Student: The target is 8-oxo-dGTP diphosphatase from the Parcubacteria group: MTNKLSYIGTKAIICDGDKILITQEPLTFIGGGKWELPGGKLSEGEEQTPLEESLRREIEEELGKNIRVKIENVVDIVRRPWNKPGAQANLVFLATFRCTYISGDITLSDENHAFAWVTKDELKNYEFISGYLPVLENFFEKTK

The starting antibody Fv, numbered sequentially along each chain, is: VH: QVQLVQSGAEVKKPGESVKVSCKASGYTFTDYAIHWVRQAPGQGLEWMGWIIPFNGNTQYNEKFKGRVTITADKSTSTAYMELSSLRSEDTAVYYCARSKHYMDYWGQGTTVTVSS VL: DIQMTQSPSSLSASVGDRVTITCKASQNIHQPLAWYQQKPGKAPKLLISSASTLQSGVPSRFSGSGSGTDFTLTISSLQPEDFATYFCQQDFTTRFTFGQGTKVEIK

Predicted complex (target, then binder):
């Protein structure tokens, strides 16, 4: 009997008033220019690192050193297929944190193509990687 | 040193096809998309399409869909663009360019002349 | 598809002039906008990506600004090597489009 393997990671719903931050993957990534949230898989050596610390590392790597956010609590999980060649697992679980934007400019890394601050009603204007849109819709529903 | 080297100039008649090659060197070919962009004499730049060599996915400008085919050979790090059913309006310089986000390196261009 | 409209189509300027070229998108494209320089008989050269990010080796007299629908390329003090045609290009969608170009000529 074989247990299911999954990658583990973190994602941030960064709120600024009625808007949240979304990011776009580059054309050459497996997401093909689709939208998602800032964050990513745990790095080697983070097996016992608090998930909040791992998320802070990802935020700095992807959005730059000048943005300041308050990382609050886990509010959902993005669960999605992971179909990259050579991967040891075909599933990824992403603990998704509510965060509050405090200050600072965004400086995107090469892992992101664009970013946008969007309201609930604007979500329909974007094509998301599988798994993200239901999580975001639930988020807005619960935080009315 | 990143380089994109294209095949030589072509002279064609209406109704024929042309296949232009673009050989990449100095980087990991499968990490970047390859675009094809053309420029008619005295005109601006017109995006034709791209290929992602990693997985073979393509996207085409609707204007050329049905006449253009973009392919890549990972073993030779070479992209190809084939344009069929040529018309005199297809006379242009054809460029390849690589991109991850934006087209940072371009080939030298290939002149294709279509004349009756 | 997203239409990119440049203004002006051409301009005449002297060495040392401040030159401003605008590019307008038919819809919000956020940040993914590139600027290219092209000299006669040569391939385009990337100057600016993501509206404002100056590429390595590009002189600091070039700058880009804007987001959303309205974008600007500025040359703060025109040099002899800057007489060329300039193109904007959106890479926000998977169907890329260029502006029609702006030719900068010596007065």

Tutor: Every structure and outcome here is a computed prediction, not a measurement.

Student: The first step changes VH isoleucine 52 to valine and VL phenylalanine 92 to valine. The isoleucine touches target Leu27; the phenylalanine meets target Trp35, its backbone hydrogen-bonding to Gln24. What is the expected outcome?

Tutor: Likely much impaired, with no reliable placement on the target. Both side chains shrink, so lost packing is plausible.

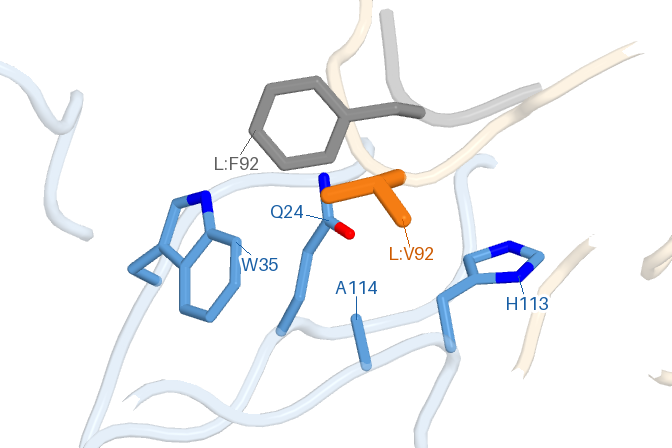
VL phenylalanine 92 to valine near target Gln24 and Trp35, with the old side chain gray, the new orange and target residues blue. Each close-up shows one of several predicted models, with close polar atoms joined by dashes; the text follows the consensus of the predictions, so the two can differ.

Student: Next come VH alanine 33 to arginine, VL histidine 30 to arginine and VL aspartate 91 to asparagine. On the target, the alanine grazes Leu27 and Thr28, the histidine contacts Ala116 and Tyr126, and the aspartate holds His113. Does binding go down?

Tutor: Yes, predicted binding drops sharply. The pose is uncertain, though two long, charged arginines may be hard to accommodate.

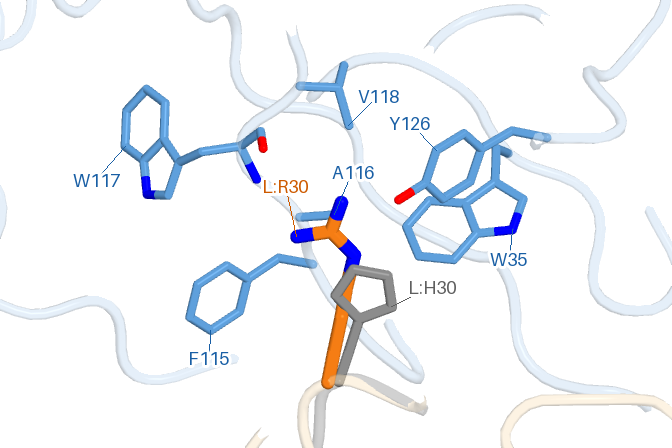
VL histidine 30 to arginine, overlaid on the earlier pose near target Ala116 and Tyr126.

Student: Suppose we change VH phenylalanine 54 to isoleucine and VL threonine 94 to serine, which touch target Pro85 and Leu27 respectively. A poorer binder?

Tutor: Yes, predicted poorer, without a dependable pose. Serine lacks threonine's methyl group, perhaps leaving less to cover Leu27.

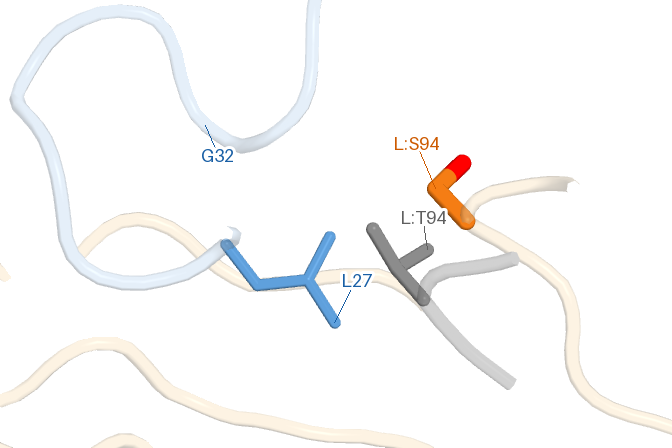
VL threonine 94 to serine beside target Leu27 and Gly32.

Student: VL Pro32 rests against target His113 and Ala114. Does VL proline 32 to alanine, with VL aspartate 91 to serine, enhance affinity?

Tutor: No, expected affinity is diminished. The placement is unclear, but both substitutions trim side chains that meet target His113.

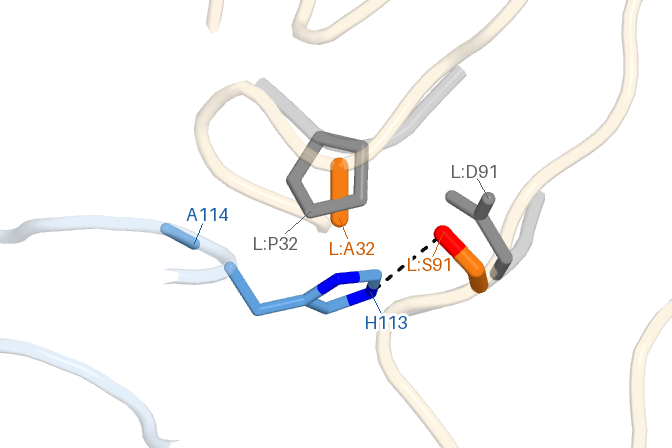
VL aspartate 91 to serine and proline 32 to alanine by target His113 and Ala114.

Student: Which way would VL threonine 94 to glycine and VL arginine 95 to lysine move binding? Only the threonine has a steady partner, target Leu27.

Tutor: Far downward in the model, with no settled pose. Glycine removes the side chain and may loosen the loop.

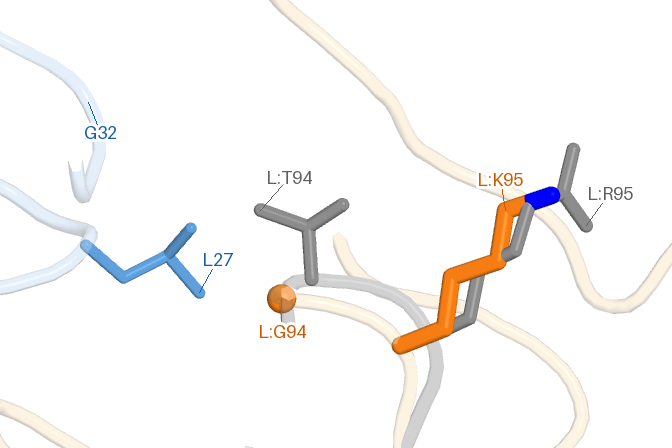
VL threonine 94 to glycine and arginine 95 to lysine, overlaid on the earlier pose near target Leu27.

Student: VH His101 sits against target Pro26, Asn112 and His113, hydrogen-bonding to His113 and the Asp110 backbone. Would VH histidine 101 to threonine, plus VH phenylalanine 54 to tyrosine by target Pro85, be an upgrade?

Tutor: No, a large predicted downgrade. Small, polar threonine may suit that site poorly, but no trustworthy structure confirms it.

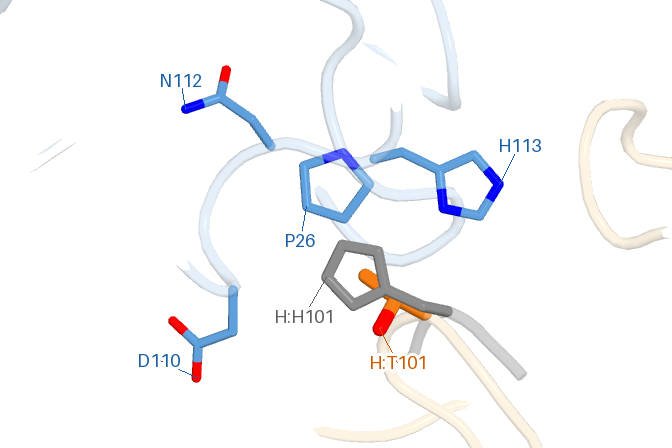
VH histidine 101 to threonine among target Pro26, Asp110 and His113.

Student: Back at the contacts with target His113, what is expected of VL proline 32 to leucine and VL aspartate 91 to glycine?

Tutor: Likely severely impaired, with the pose unresolved. Leucine might crowd the site, and glycine might unsettle the backbone that bonds to His113.

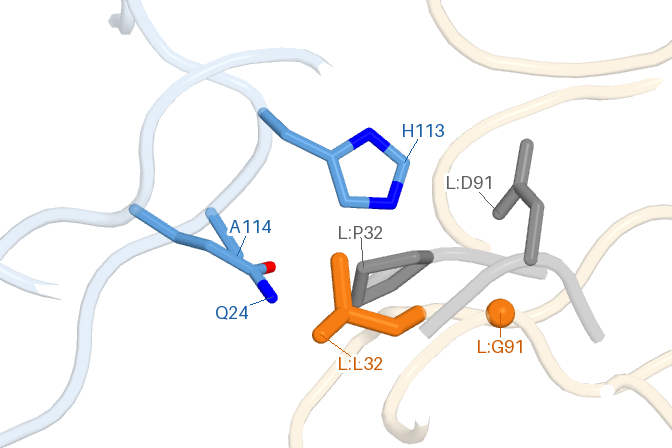
VL proline 32 to leucine and aspartate 91 to glycine near target His113 and Ala114.

Student: Now VH tryptophan 50 to aspartate, serine 99 to arginine and lysine 100 to arginine. The tryptophan covers target Leu27, while the others brush the loop around Thr28. Does binding fall?

Tutor: Yes, steeply, in the prediction, and no clear pose emerges. Putting a charge in place of an aromatic ring against leucine is probably costly, though the arginines could contribute.

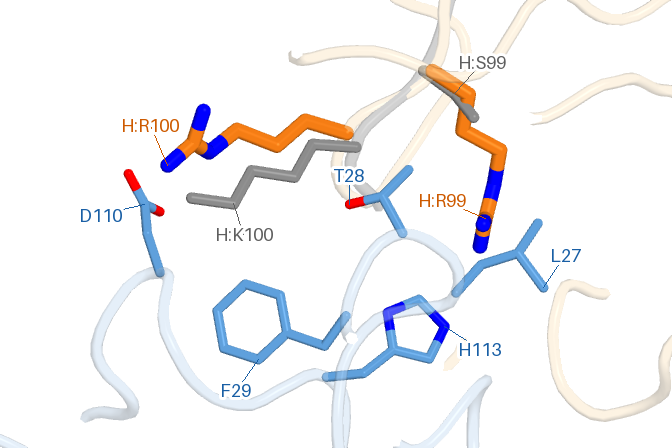
VH lysine 100 to arginine and serine 99 to arginine, overlaid on the earlier pose near target Thr28 and Asp110.

Student: Suppose the starting design takes VL threonine 53 to asparagine and VL threonine 94 to phenylalanine. The first has no regular partner; the second touches target Leu27. Would it bind more poorly?

Tutor: No, it is predicted to bind better and becomes the running best. VL Phe94 keeps Leu27 and adds target Gly33, while VL Asn53 makes no lasting contact, so the broader hydrophobic surface is the likelier cause.

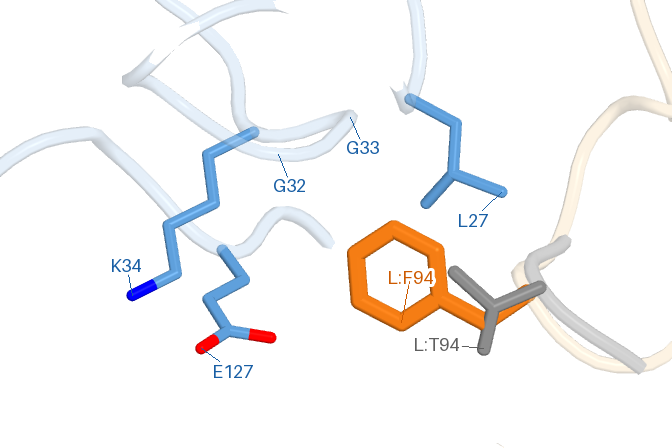
VL threonine 94 to phenylalanine beside target Leu27 and Gly33.

Student: From there, do VH phenylalanine 54 to histidine, at target Pro85, and VL aspartate 91 to serine, at target His113, enhance affinity?

Tutor: Yes, modelled affinity is enhanced, and both carry forward. VH His54 still meets Pro85; VL Ser91 loses the packing on His113 but keeps the backbone bond. VH Lys100 gains a salt bridge to target Asp110, which VH His101 now also leans against, while VL His30 loses its bond to target Tyr126. Removing a negative charge may help near this acidic loop, although the same serine fares worse alongside VL Ala32.

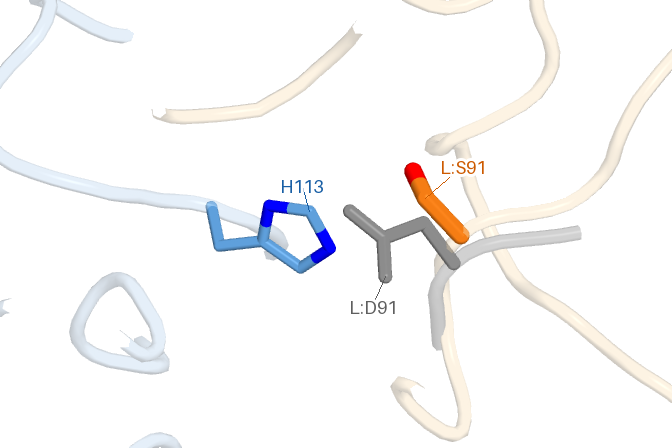
VL aspartate 91 to serine beside target His113.

Student: Where do VH isoleucine 52 to phenylalanine, VH lysine 100 to arginine and VL phenylalanine 92 to tyrosine move binding? Their target partners are Leu27, Asp110 and Trp35 respectively.

Tutor: Far downward, by prediction, without a credible pose. All three grow, so crowding is possible.

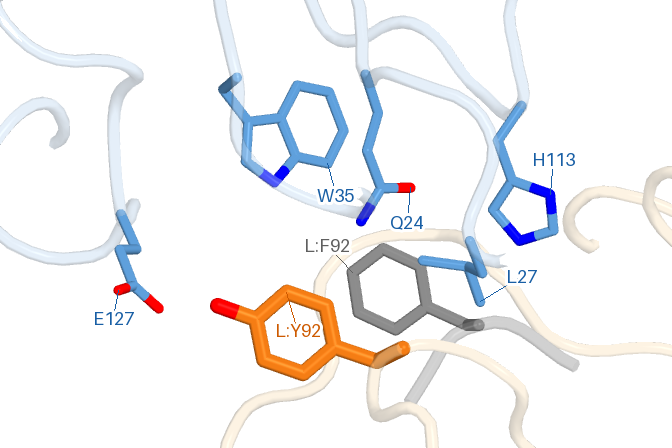
VL phenylalanine 92 to tyrosine near target Gln24 and Trp35.

Student: Take VH histidine 101 to valine, VL histidine 30 to leucine and VL proline 32 to valine. On the target, the first meets Pro26 and bonds to Asp110 and His113, the second touches Tyr126, and the third His113 and Ala114. An upgrade?

Tutor: Yes, a predicted upgrade and the new running best. VH Val101 loses the hydrogen bonds but stays against Pro26 and His113, and VL Val32 keeps proline's partners. VL Leu30 reaches target Ala116 and Trp35, while VL Phe92 leaves Trp35. Nonpolar packing may outweigh the lost bonds.

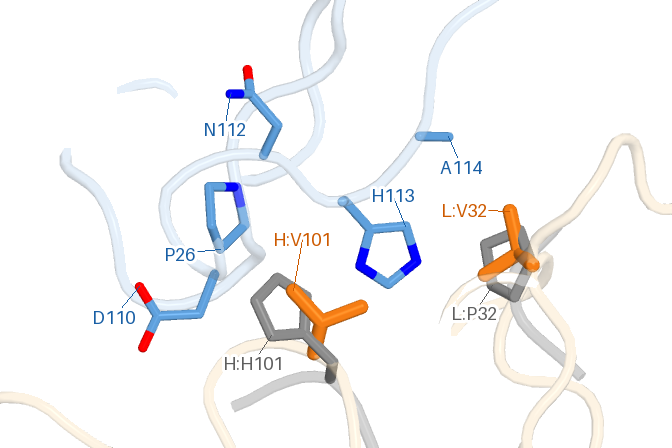
VH histidine 101 to valine and VL proline 32 to valine around target Pro26, His113 and Ala114.

Student: What is expected of VL leucine 30 to lysine, asparagine 53 to lysine and phenylalanine 94 to glutamine? The leucine covers target Trp35 and Ala116, the asparagine now meets Thr107, and the phenylalanine Leu27, Gly33 and His113.

Tutor: Likely greatly impaired. The complex is poorly defined, plausibly because two hydrophobic contacts turn polar or charged.

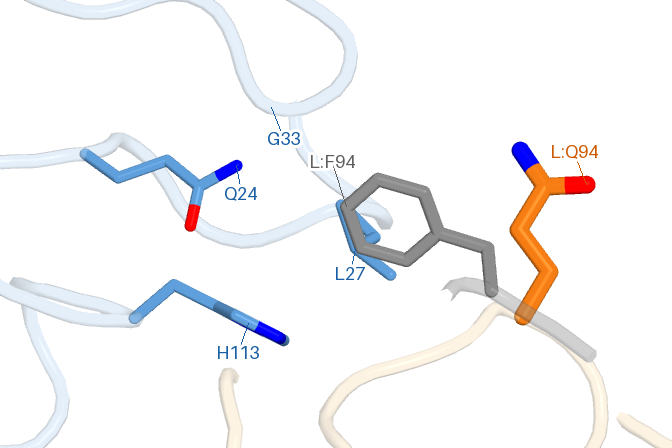
VL phenylalanine 94 to glutamine among target Leu27, Gly33 and His113.

Student: VL Gln31 lies against target Phe115 and bonds to its backbone; VL Ser91 bonds to target His113. With VL glutamine 31 to valine and serine 91 to arginine, does binding go down?

Tutor: Yes, computed binding drops heavily, leaving no convincing pose. Valine's side chain cannot hydrogen-bond, and arginine may be too bulky.

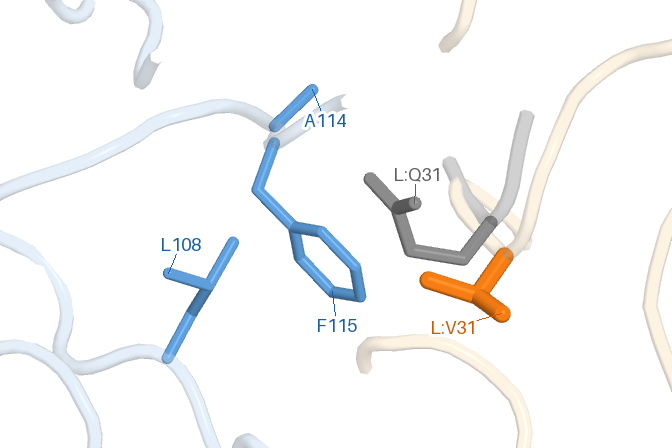
VL glutamine 31 to valine near target Ala114 and Phe115.

Student: Suppose we have VH histidine 54 to asparagine, where there is now no steady contact, and VL serine 91 to asparagine at target His113. A poorer binder?

Tutor: No, predicted about as good, so the running best stays. VL Asn91 keeps the backbone bond, which may explain the tolerance, and VH Asn54 remains unengaged. Target Thr28 trades packing with VH Ile52 for a bond to the VH Asp31 backbone.

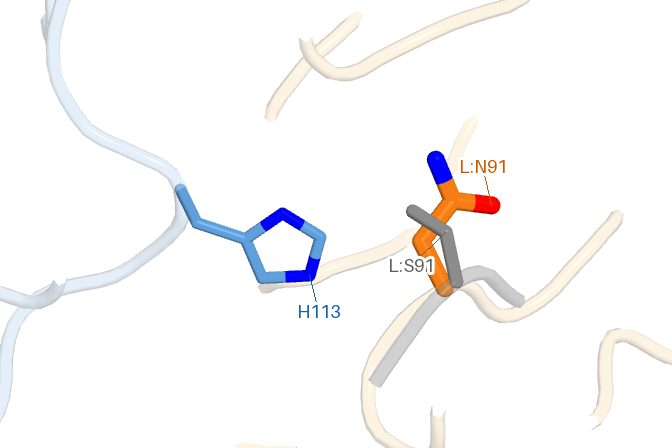
VL serine 91 to asparagine beside target His113.

Student: Do VH isoleucine 52 to valine, at target Leu27 and Thr28, and VL leucine 30 to tyrosine, at target Trp35 and Ala116, enhance affinity?

Tutor: No, predicted affinity is greatly diminished. VH Val52 loses Thr28, and VL Tyr30 gives up Trp35 for packing and a hydrogen bond with target Tyr126. That bond apparently cannot repay the losses.

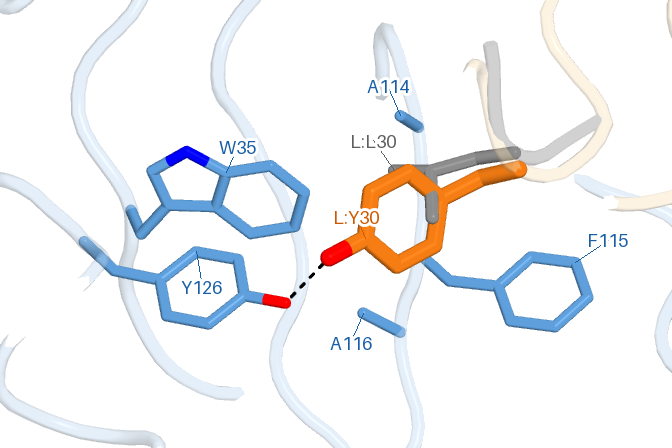
VL leucine 30 to tyrosine among target Trp35, Ala116 and Tyr126.

Student: Would VL threonine 93 to proline and phenylalanine 96 to tryptophan be an upgrade? Neither old residue consistently touches the target.

Tutor: Yes, an upgrade in the model, and both are kept. The VL Pro93 backbone bonds to target His113, and VL Trp96 grazes target Leu27. VL Phe92 gains target Trp35 and Ala114, and VH Lys100 gains target Phe29, though VL Leu30 loses target Ala116. Proline may stiffen the loop favorably, but tryptophan could share the credit.

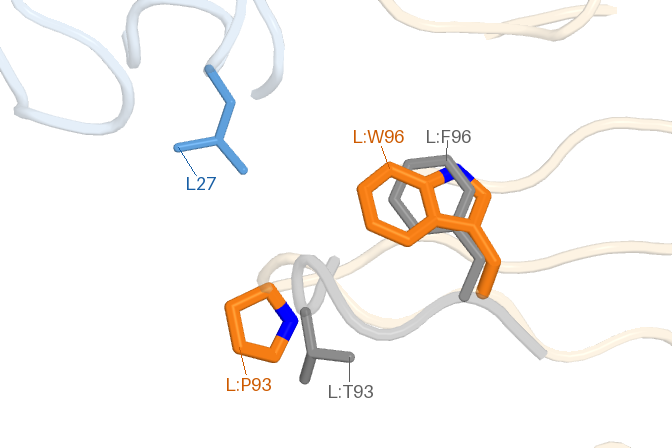
VL threonine 93 to proline and phenylalanine 96 to tryptophan near target Leu27.

Student: Which design is best overall?

Tutor: That one, predicted to bind far better than the start, with a confidently modelled interface. It carries VH His54 and Val101, and VL Leu30, Val32, Asn53, Ser91, Pro93, Phe94 and Trp96: VH: QVQLVQSGAEVKKPGESVKVSCKASGYTFTDYAIHWVRQAPGQGLEWMGWIIPHNGNTQYNEKFKGRVTITADKSTSTAYMELSSLRSEDTAVYYCARSKVYMDYWGQGTTVTVSS VL: DIQMTQSPSSLSASVGDRVTITCKASQNILQVLAWYQQKPGKAPKLLISSASNLQSGVPSRFSGSGSGTDFTLTISSLQPEDFATYFCQQSFPFRWTFGQGTKVEIK

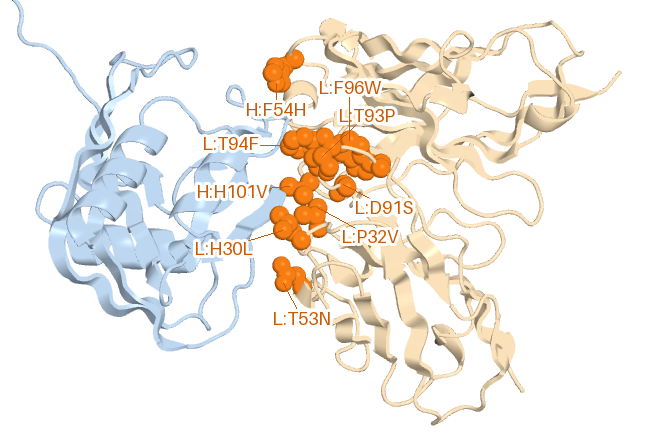
The final complex, with the target pale blue, the binder pale orange and substituted side chains as orange spheres.

Student: What does this target want from a binder?

Tutor: The predictions favor hydrophobic cover for target Leu27, from VH Trp50, VH Ile52 and an aromatic ring at VL 94, with VL Phe92 against target Trp35. Around target His113 they favor compact valines at VH 101 and VL 32, plus backbone hydrogen bonds from VL Ser91 and Pro93. Polar residues complete the interface: VL Gln31, VL Asn53 and VH His54 bond to the target backbone at Phe115, Leu108 and Thr28 respectively, and VH Lys100 ends up salt-bridged to target Glu111.

They disfavor small or polar residues at VL 94, positive charge or tyrosine at VL 30, glycine or arginine at VL 91, and resizing VH Ile52, VH Lys100 or VL Phe92. Because every step combines substitutions, each single-position preference remains an inference.